Student: The target is a CAP domain-containing protein from Micrococcales: MGLAVAPLPDGRPMVVVVLGYRADDGAIPAASQGAEEALVLTNAERAAFGLPPLTVSADLNTAAQVQADHQASIGEMTHDGNGGFGERLGAVGYRTGAENVAVGQRSVAEVVQGWISSPGHHANIVNEDMTEMGFAVAFGSDGRAYYAQTFGTR

The starting binder is an 88-residue minibinder: MPEYYGYSEEDARRIAEEANRLFRRGEYDKIAEYLRGIRFRGVERISVKPYKQPDSIWYIALDERGRPVVVVYLPFDPDGPIIVALLR

Co-folded model of the target and the binder:
Amino acid sequence: MGLAVAPLPDGRPMVVVVLGYRADDGAIPAASQGAEEALVLTNAERAAFGLPPLTVSADLNTAAQVQADHQASIGEMTHDGNGGFGERLGAVGYRTGAENVAVGQRSVAEVVQGWISSPGHHANIVNEDMTEMGFAVAFGSDGRAYYAQTFGTR
Amino acid sequence: MPEYYGYSEEDARRIAEEANRLFRRGEYDKIAEYLRGIRFRGVERISVKPYKQPDSIWYIALDERGRPVVVVYLPFDPDGPIIVALLR
Repeated sequence: MGLAVAPLPDGRPMVVVVLGYRADDGAIPAASQGAEEALVLTNAERAAFGLPPLTVSADLNTAAQVQADHQASIGEMTHDGNGGFGERLGAVGYRTGAENVAVGQRSVAEVVQGWISSPGHHANIVNEDMTEMGFAVAFGSDGRAYYAQTFGTR
Repeated sequence: MPEYYGYSEEDARRIAEEANRLFRRGEYDKIAEYLRGIRFRGVERISVKPYKQPDSIWYIALDERGRPVVVVYLPFDPDGPIIVALLR
């Protein structure tokens, strides 16, 4: 899968995601671009299950970034840290949510496909009670990318 | 309606440009019609379901087996990016 960012002729920003297009040299898109790619791929899977698309939440992106940063700082994939998922979710104003985490994938598409292929992670993606999501990536001193995807309902 | 073999970056850009042109005119029904008219390699037909949200419109096209083929995300904020995903 690949990602390209360029303006349209009228100057409007555009993001293109193409399956089968290899991500450029393992570069991870900027957090906002990565969250948009993750959103599109997540919503494509939800549509296959008859579910409406999620919307991006700046607050859930913040929660995701906190967890991605924590994982990167300790070099470990985990749902622990910063008082636990419930505390992280509550800190950004949500009471209901879910979380997917990962480490080591070289692209957003690779990590989302990995979650889709994992029954527990897939259940979070196709949870009909969720309405919003966030996504973040952070790099550890080990050179690996640490990912978090946060889902919520207000 | 133009015919596409829609799995290249060039094809995705063409979709984004036409969808954005129609979007700027408020012709949201025509975006769905435009997408339904595209022929994708290896797909007999697509169904397109629009999803209108408070700040955006989504168009998600599924093939005859219910698998996603193309997603178009259009935020109403003109500075927000249009996103096109080709998923075949």

Where does it sit?

Tutor: Along the target's strand from M14 to V18, the loops beside it, and the helix from E36 to A48. All structures and binding effects here are computed estimates that would need experiments to confirm. Each mutant is compared with the parent, the best design so far.

Student: Binder L62, on strand 2, rests on target A47. Would L to F at position 62 be an upgrade?

Tutor: No, a predicted downgrade. F62 still meets A47, but binder N20 loses its hydrogen bond to target R12. The ring may be too bulky here.

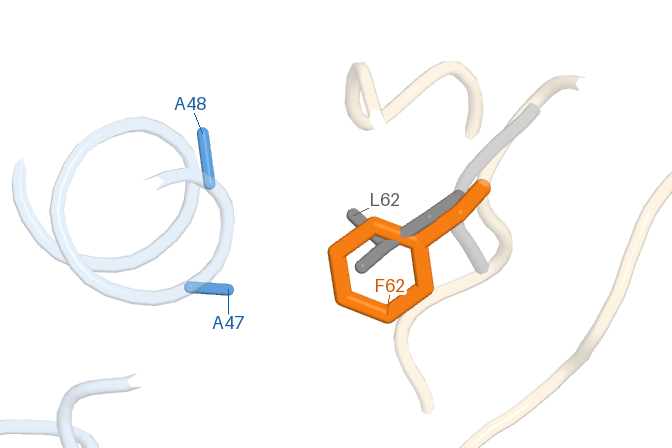
L to F at position 62 near target A47 and A48, with the old side chain gray, the new orange and target residues blue. Throughout, dashed lines are the polar contacts of just the one model drawn; the discussion ignores those that don't recur across predictions.

Student: Binder L86 pairs its backbone with target V17 and L19. Rate L to F at position 86: helps, hurts, or neutral?

Tutor: It hurts, in the prediction. The pairing survives, but binder E17 and I82 leave target L8, suggesting a shift in the fit.

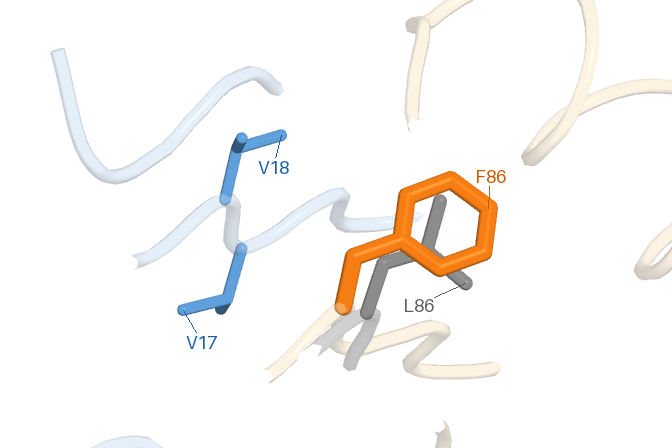
L to F at position 86, beside target V17 and V18.

Student: Binder L87 lies against target L19. If I order S in place of L at position 87, is binding better or worse?

Tutor: Worse; predicted binding drops. Serine still reaches L19 but probably buries less hydrophobic surface.

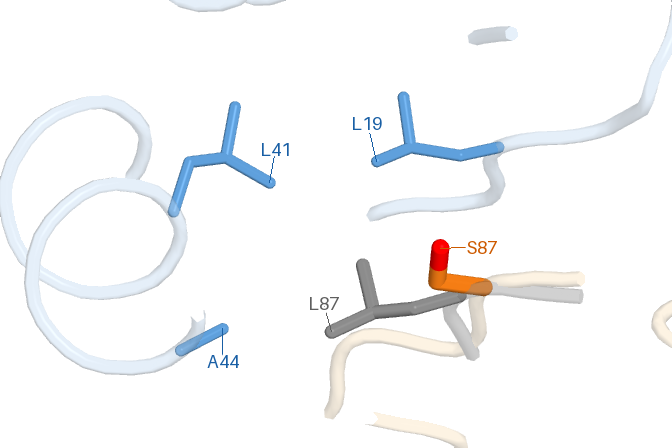
L to S at position 87, with target L19, L41 and A44.

Student: Binder R24 forms a salt bridge with target D10. Would R to E at position 24 be an upgrade?

Tutor: No, computationally a wash. Even with like charges now close together, little changes, so the bridge seems dispensable.

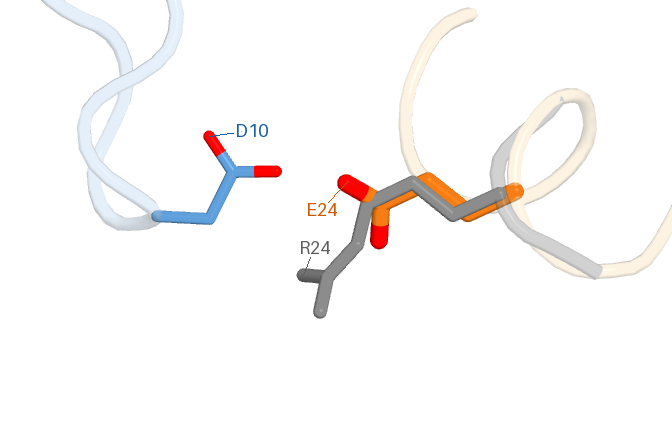
R to E at position 24, beside target D10.

Student: Rate V to I at position 71, P to K at 78 and I to Y at 82. V71 touches target V40 and A44, P78 grazes R12 and P13, and I82 contacts L8 and M14 while pairing with P13 and V15.

Tutor: The set is predicted to hurt. The binder docks differently: Y82 pairs with target L19, I71 keeps only A44, and K78 has no lasting contact. No single edit can be blamed.

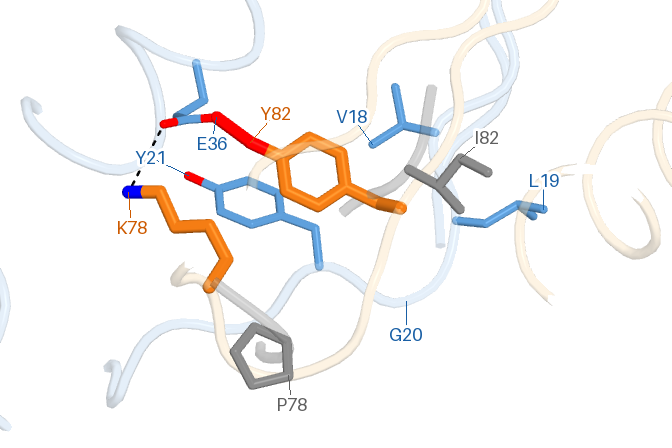
I to Y at position 82 and P to K at 78, with the old binder overlaid on the new pose near target V18, L19 and Y21.

Student: Binder A85, on strand 4, sits against target V17. Better or worse with A to F at position 85?

Tutor: Far worse, by prediction, with no reliable docked arrangement. A ring probably cannot fit where the strands meet.

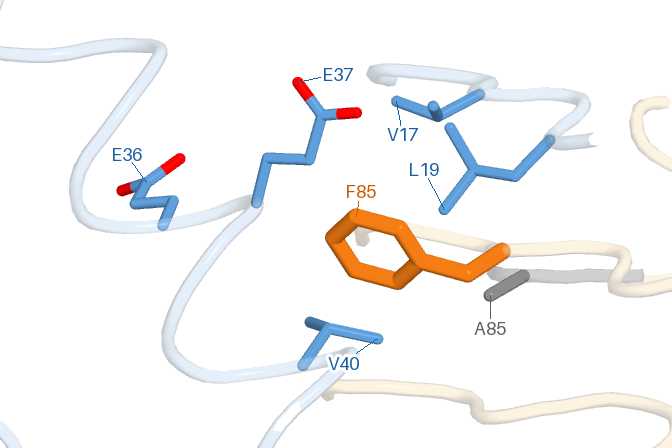
A to F at position 85, among target V17, L19 and V40.

Student: Suppose I combine Y to F at position 7, Y to D at 51 and L to K at 87. Y7 brushes target V18, Y51 touches P52 and P53, and L87 touches L19. An upgrade?

Tutor: No, a large predicted downgrade, and the placement becomes uncertain. Putting charges at two hydrophobic contacts is a plausible cause.

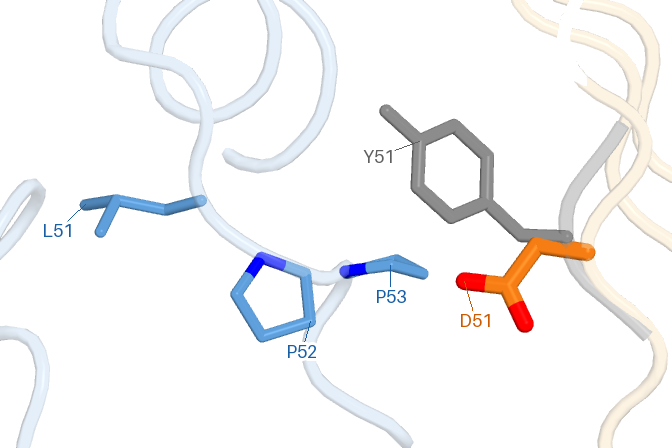
Y to D at position 51, near target L51, P52 and P53.

Student: Rate Y to G at position 7, E to I at 17 and G to R at 80. Y7 skims target V18, E17 contacts L8 and P9, and G80's backbone bonds to R12.

Tutor: They help, in the model, and make the new parent. R80 keeps that bond and adds a salt bridge to target E36, I17 rests on P9, and binder Y73 gains target V40. The bridge may contribute, but the edits share the credit.

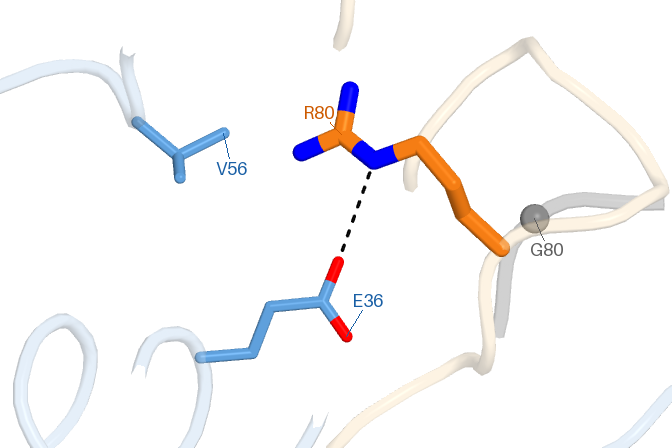
G to R at position 80, with target E36 and V56.

Student: Better or worse with A to S at position 16, F to Y at 23 and D to A at 77? A16 touches target M14, F23 now just grazes R12, and D77's backbone bonds to R12.

Tutor: Neither; predicted binding is about the same. All three contacts persist, and a backbone bond needs no aspartate side chain.

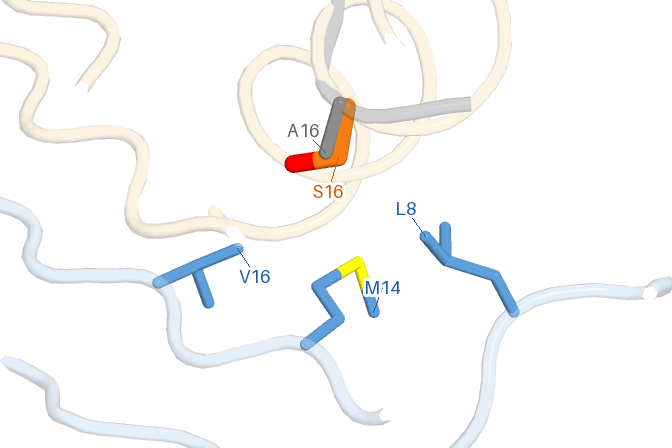
A to S at position 16, facing target L8, M14 and V16.

Student: Binder W58 covers target L39, V40, N43 and P53. Would W to M at position 58 be an upgrade?

Tutor: Yes, a predicted upgrade, and it carries forward. M58 keeps all but P53, while binder Q53 moves its hydrogen bond from the backbone of target P53 to that of L54. A flexible chain may settle against the helix more easily.

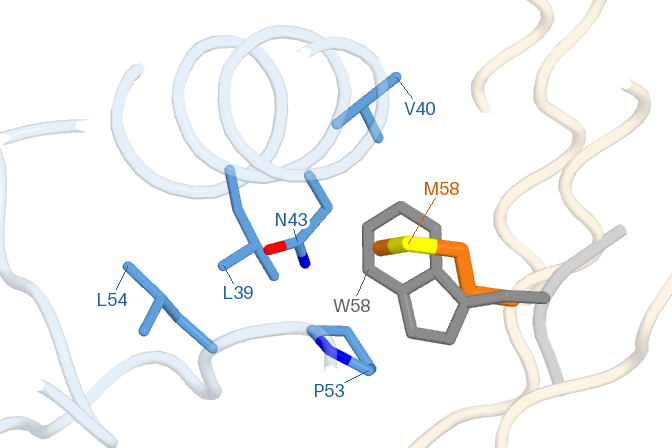
W to M at position 58, among target L39, V40, N43 and P53.

Student: L62 still touches target A47. Rate L to F at position 62 on this parent.

Tutor: It hurts predicted binding again. F62 keeps A47, but binder M58 loses target L39 and V40, as though the ring nudges strand 2 away.

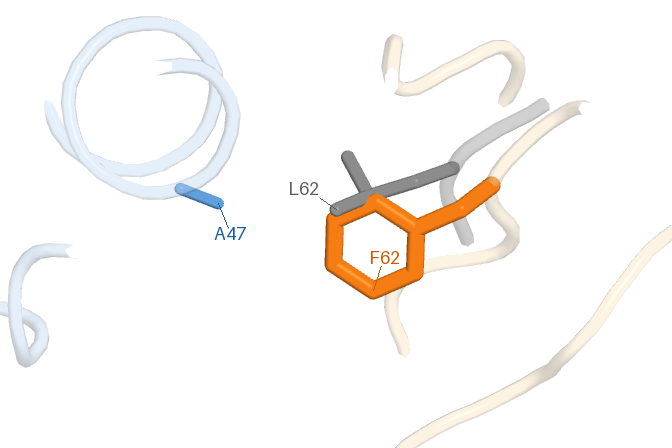
L to F at position 62, against target A47.

Student: Better or worse with A to V at position 16, L to K at 62 and P to W at 78? A16 meets target M14, L62 meets A47, and P78 brushes R12 and P13.

Tutor: Worse, the model says. V16 adds target L8, K62 bonds to A47's backbone, and W78 reaches D10 and R12. Yet binder R13 loses its bond to target P7, and I17 leaves P9, so the gains may come at the cost of existing contacts.

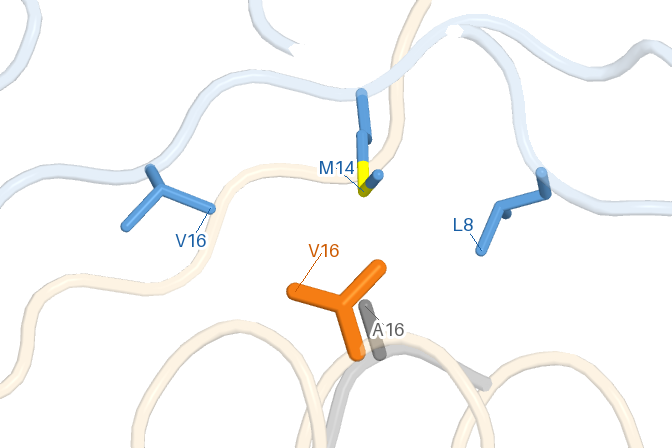
A to V at position 16, near target L8, M14 and V16.

Student: Binder S56 makes no stable target contact. Would S to A at position 56 be an upgrade?

Tutor: Yes, a computed upgrade, giving a new parent. A56 makes none either, so any effect is presumably indirect. Binder N20 bonds to target R12, I60 gains A44, and M58 trades L39 and V40 for P53.

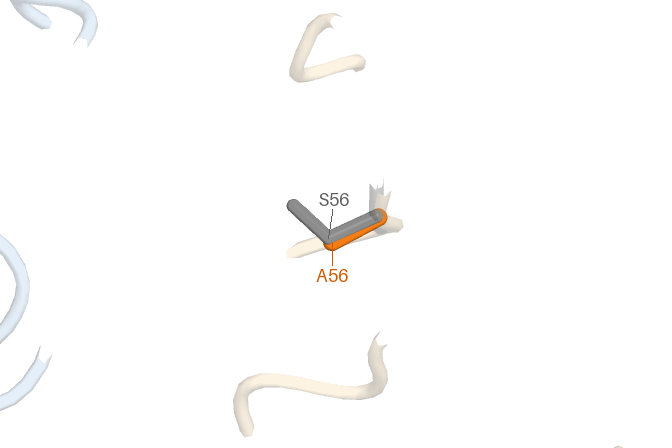
S to A at position 56, with no target residue close enough to show.

Student: Rate A to I at position 16, R to K at 24 and L to M at 62. A16 now touches target L8 and M14, R24 bridges to D10, and L62 contacts A47.

Tutor: Together they hurt, by prediction. K24 keeps the bridge and M62 keeps A47, but I16 holds only M14. Binder E9, A12 and R13 each lose a contact, hinting that helix 1 shifts.

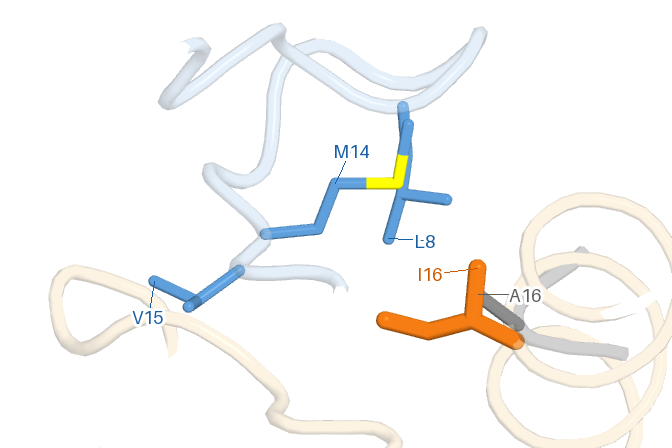
A to I at position 16, beside target L8, M14 and V15.

Student: Better or worse with just A to Y at position 16, where alanine meets target L8 and M14?

Tutor: Neither; about the same is expected. Y16 has no consistent target contact, and binder R13 loses its bonds to target A6 and P7. The contacts don't explain why this costs so little.

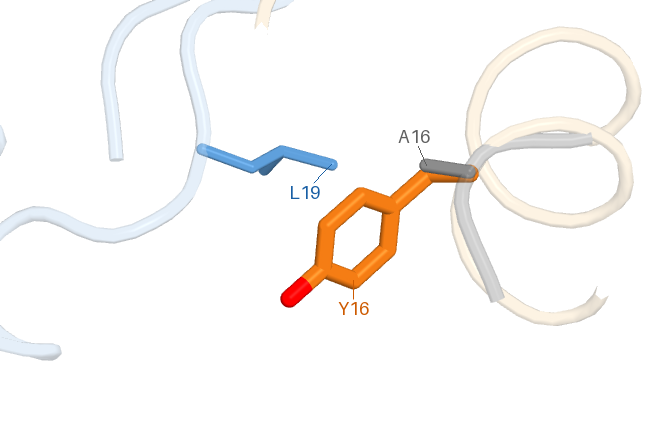
A to Y at position 16, with the old binder overlaid on the new pose near target L19.

Student: Binder P54 leans on target T55. Would P to N at position 54 be an upgrade?

Tutor: No, a predicted wash. N54 bonds to the backbone of target V56, perhaps an even trade for the packing.

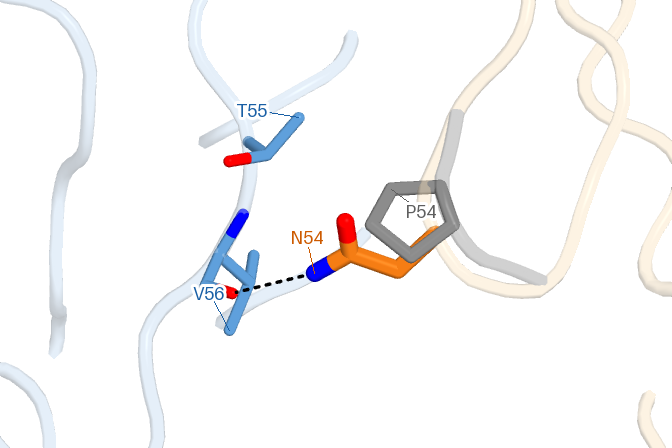
P to N at position 54, beside target T55 and V56.

Student: Binder D79 hardly reaches target P13. Rate D to N at position 79.

Tutor: Neutral, as modelled. N79 is equally peripheral, so the charge probably matters little.

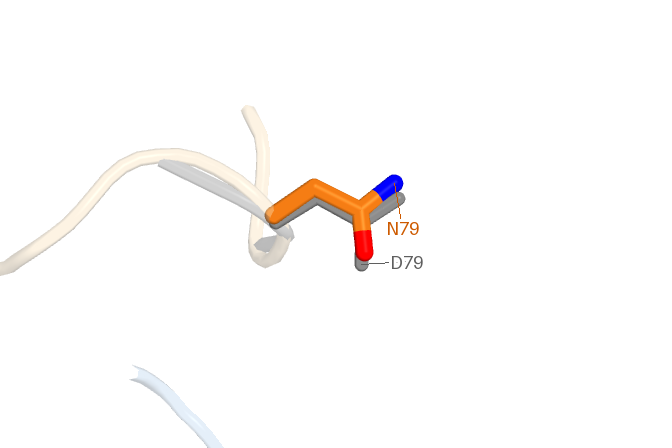
D to N at position 79, with no target residue near enough to draw.

Student: Which design is best overall?

Tutor: The one carrying Y to G at position 7, E to I at 17, S to A at 56, W to M at 58 and G to R at 80: MPEYYGGSEEDARRIAIEANRLFRRGEYDKIAEYLRGIRFRGVERISVKPYKQPDAIMYIALDERGRPVVVVYLPFDPDRPIIVALLR

Its predicted binding is far better than the start's, with a confidently modelled interface.

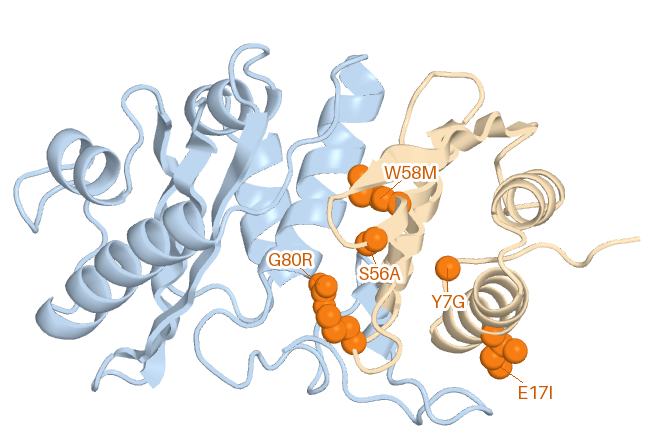
The final complex, with target pale blue, binder pale orange and changed side chains as orange spheres.

Student: So what does this target want?

Tutor: The predictions favor backbone pairing of binder I82, V84 and L86 with target P13, V15 and V17, with a small residue at 85 and leucine at 86 and 87. Against the target helix they favor hydrophobic side chains: methionine over tryptophan at 58, plus I60, L62, V71 and I83. Alanine beats serine at 56. Binder R13 and N20 hydrogen-bond to the target's early loop, and R80 pairs with target E36, though its own contribution is unproven.

They disfavor phenylalanine at 62, 85 or 86, serine at 87 and, less certainly, charges at 51 and 87. Charge at 24 or 79 seems to matter little.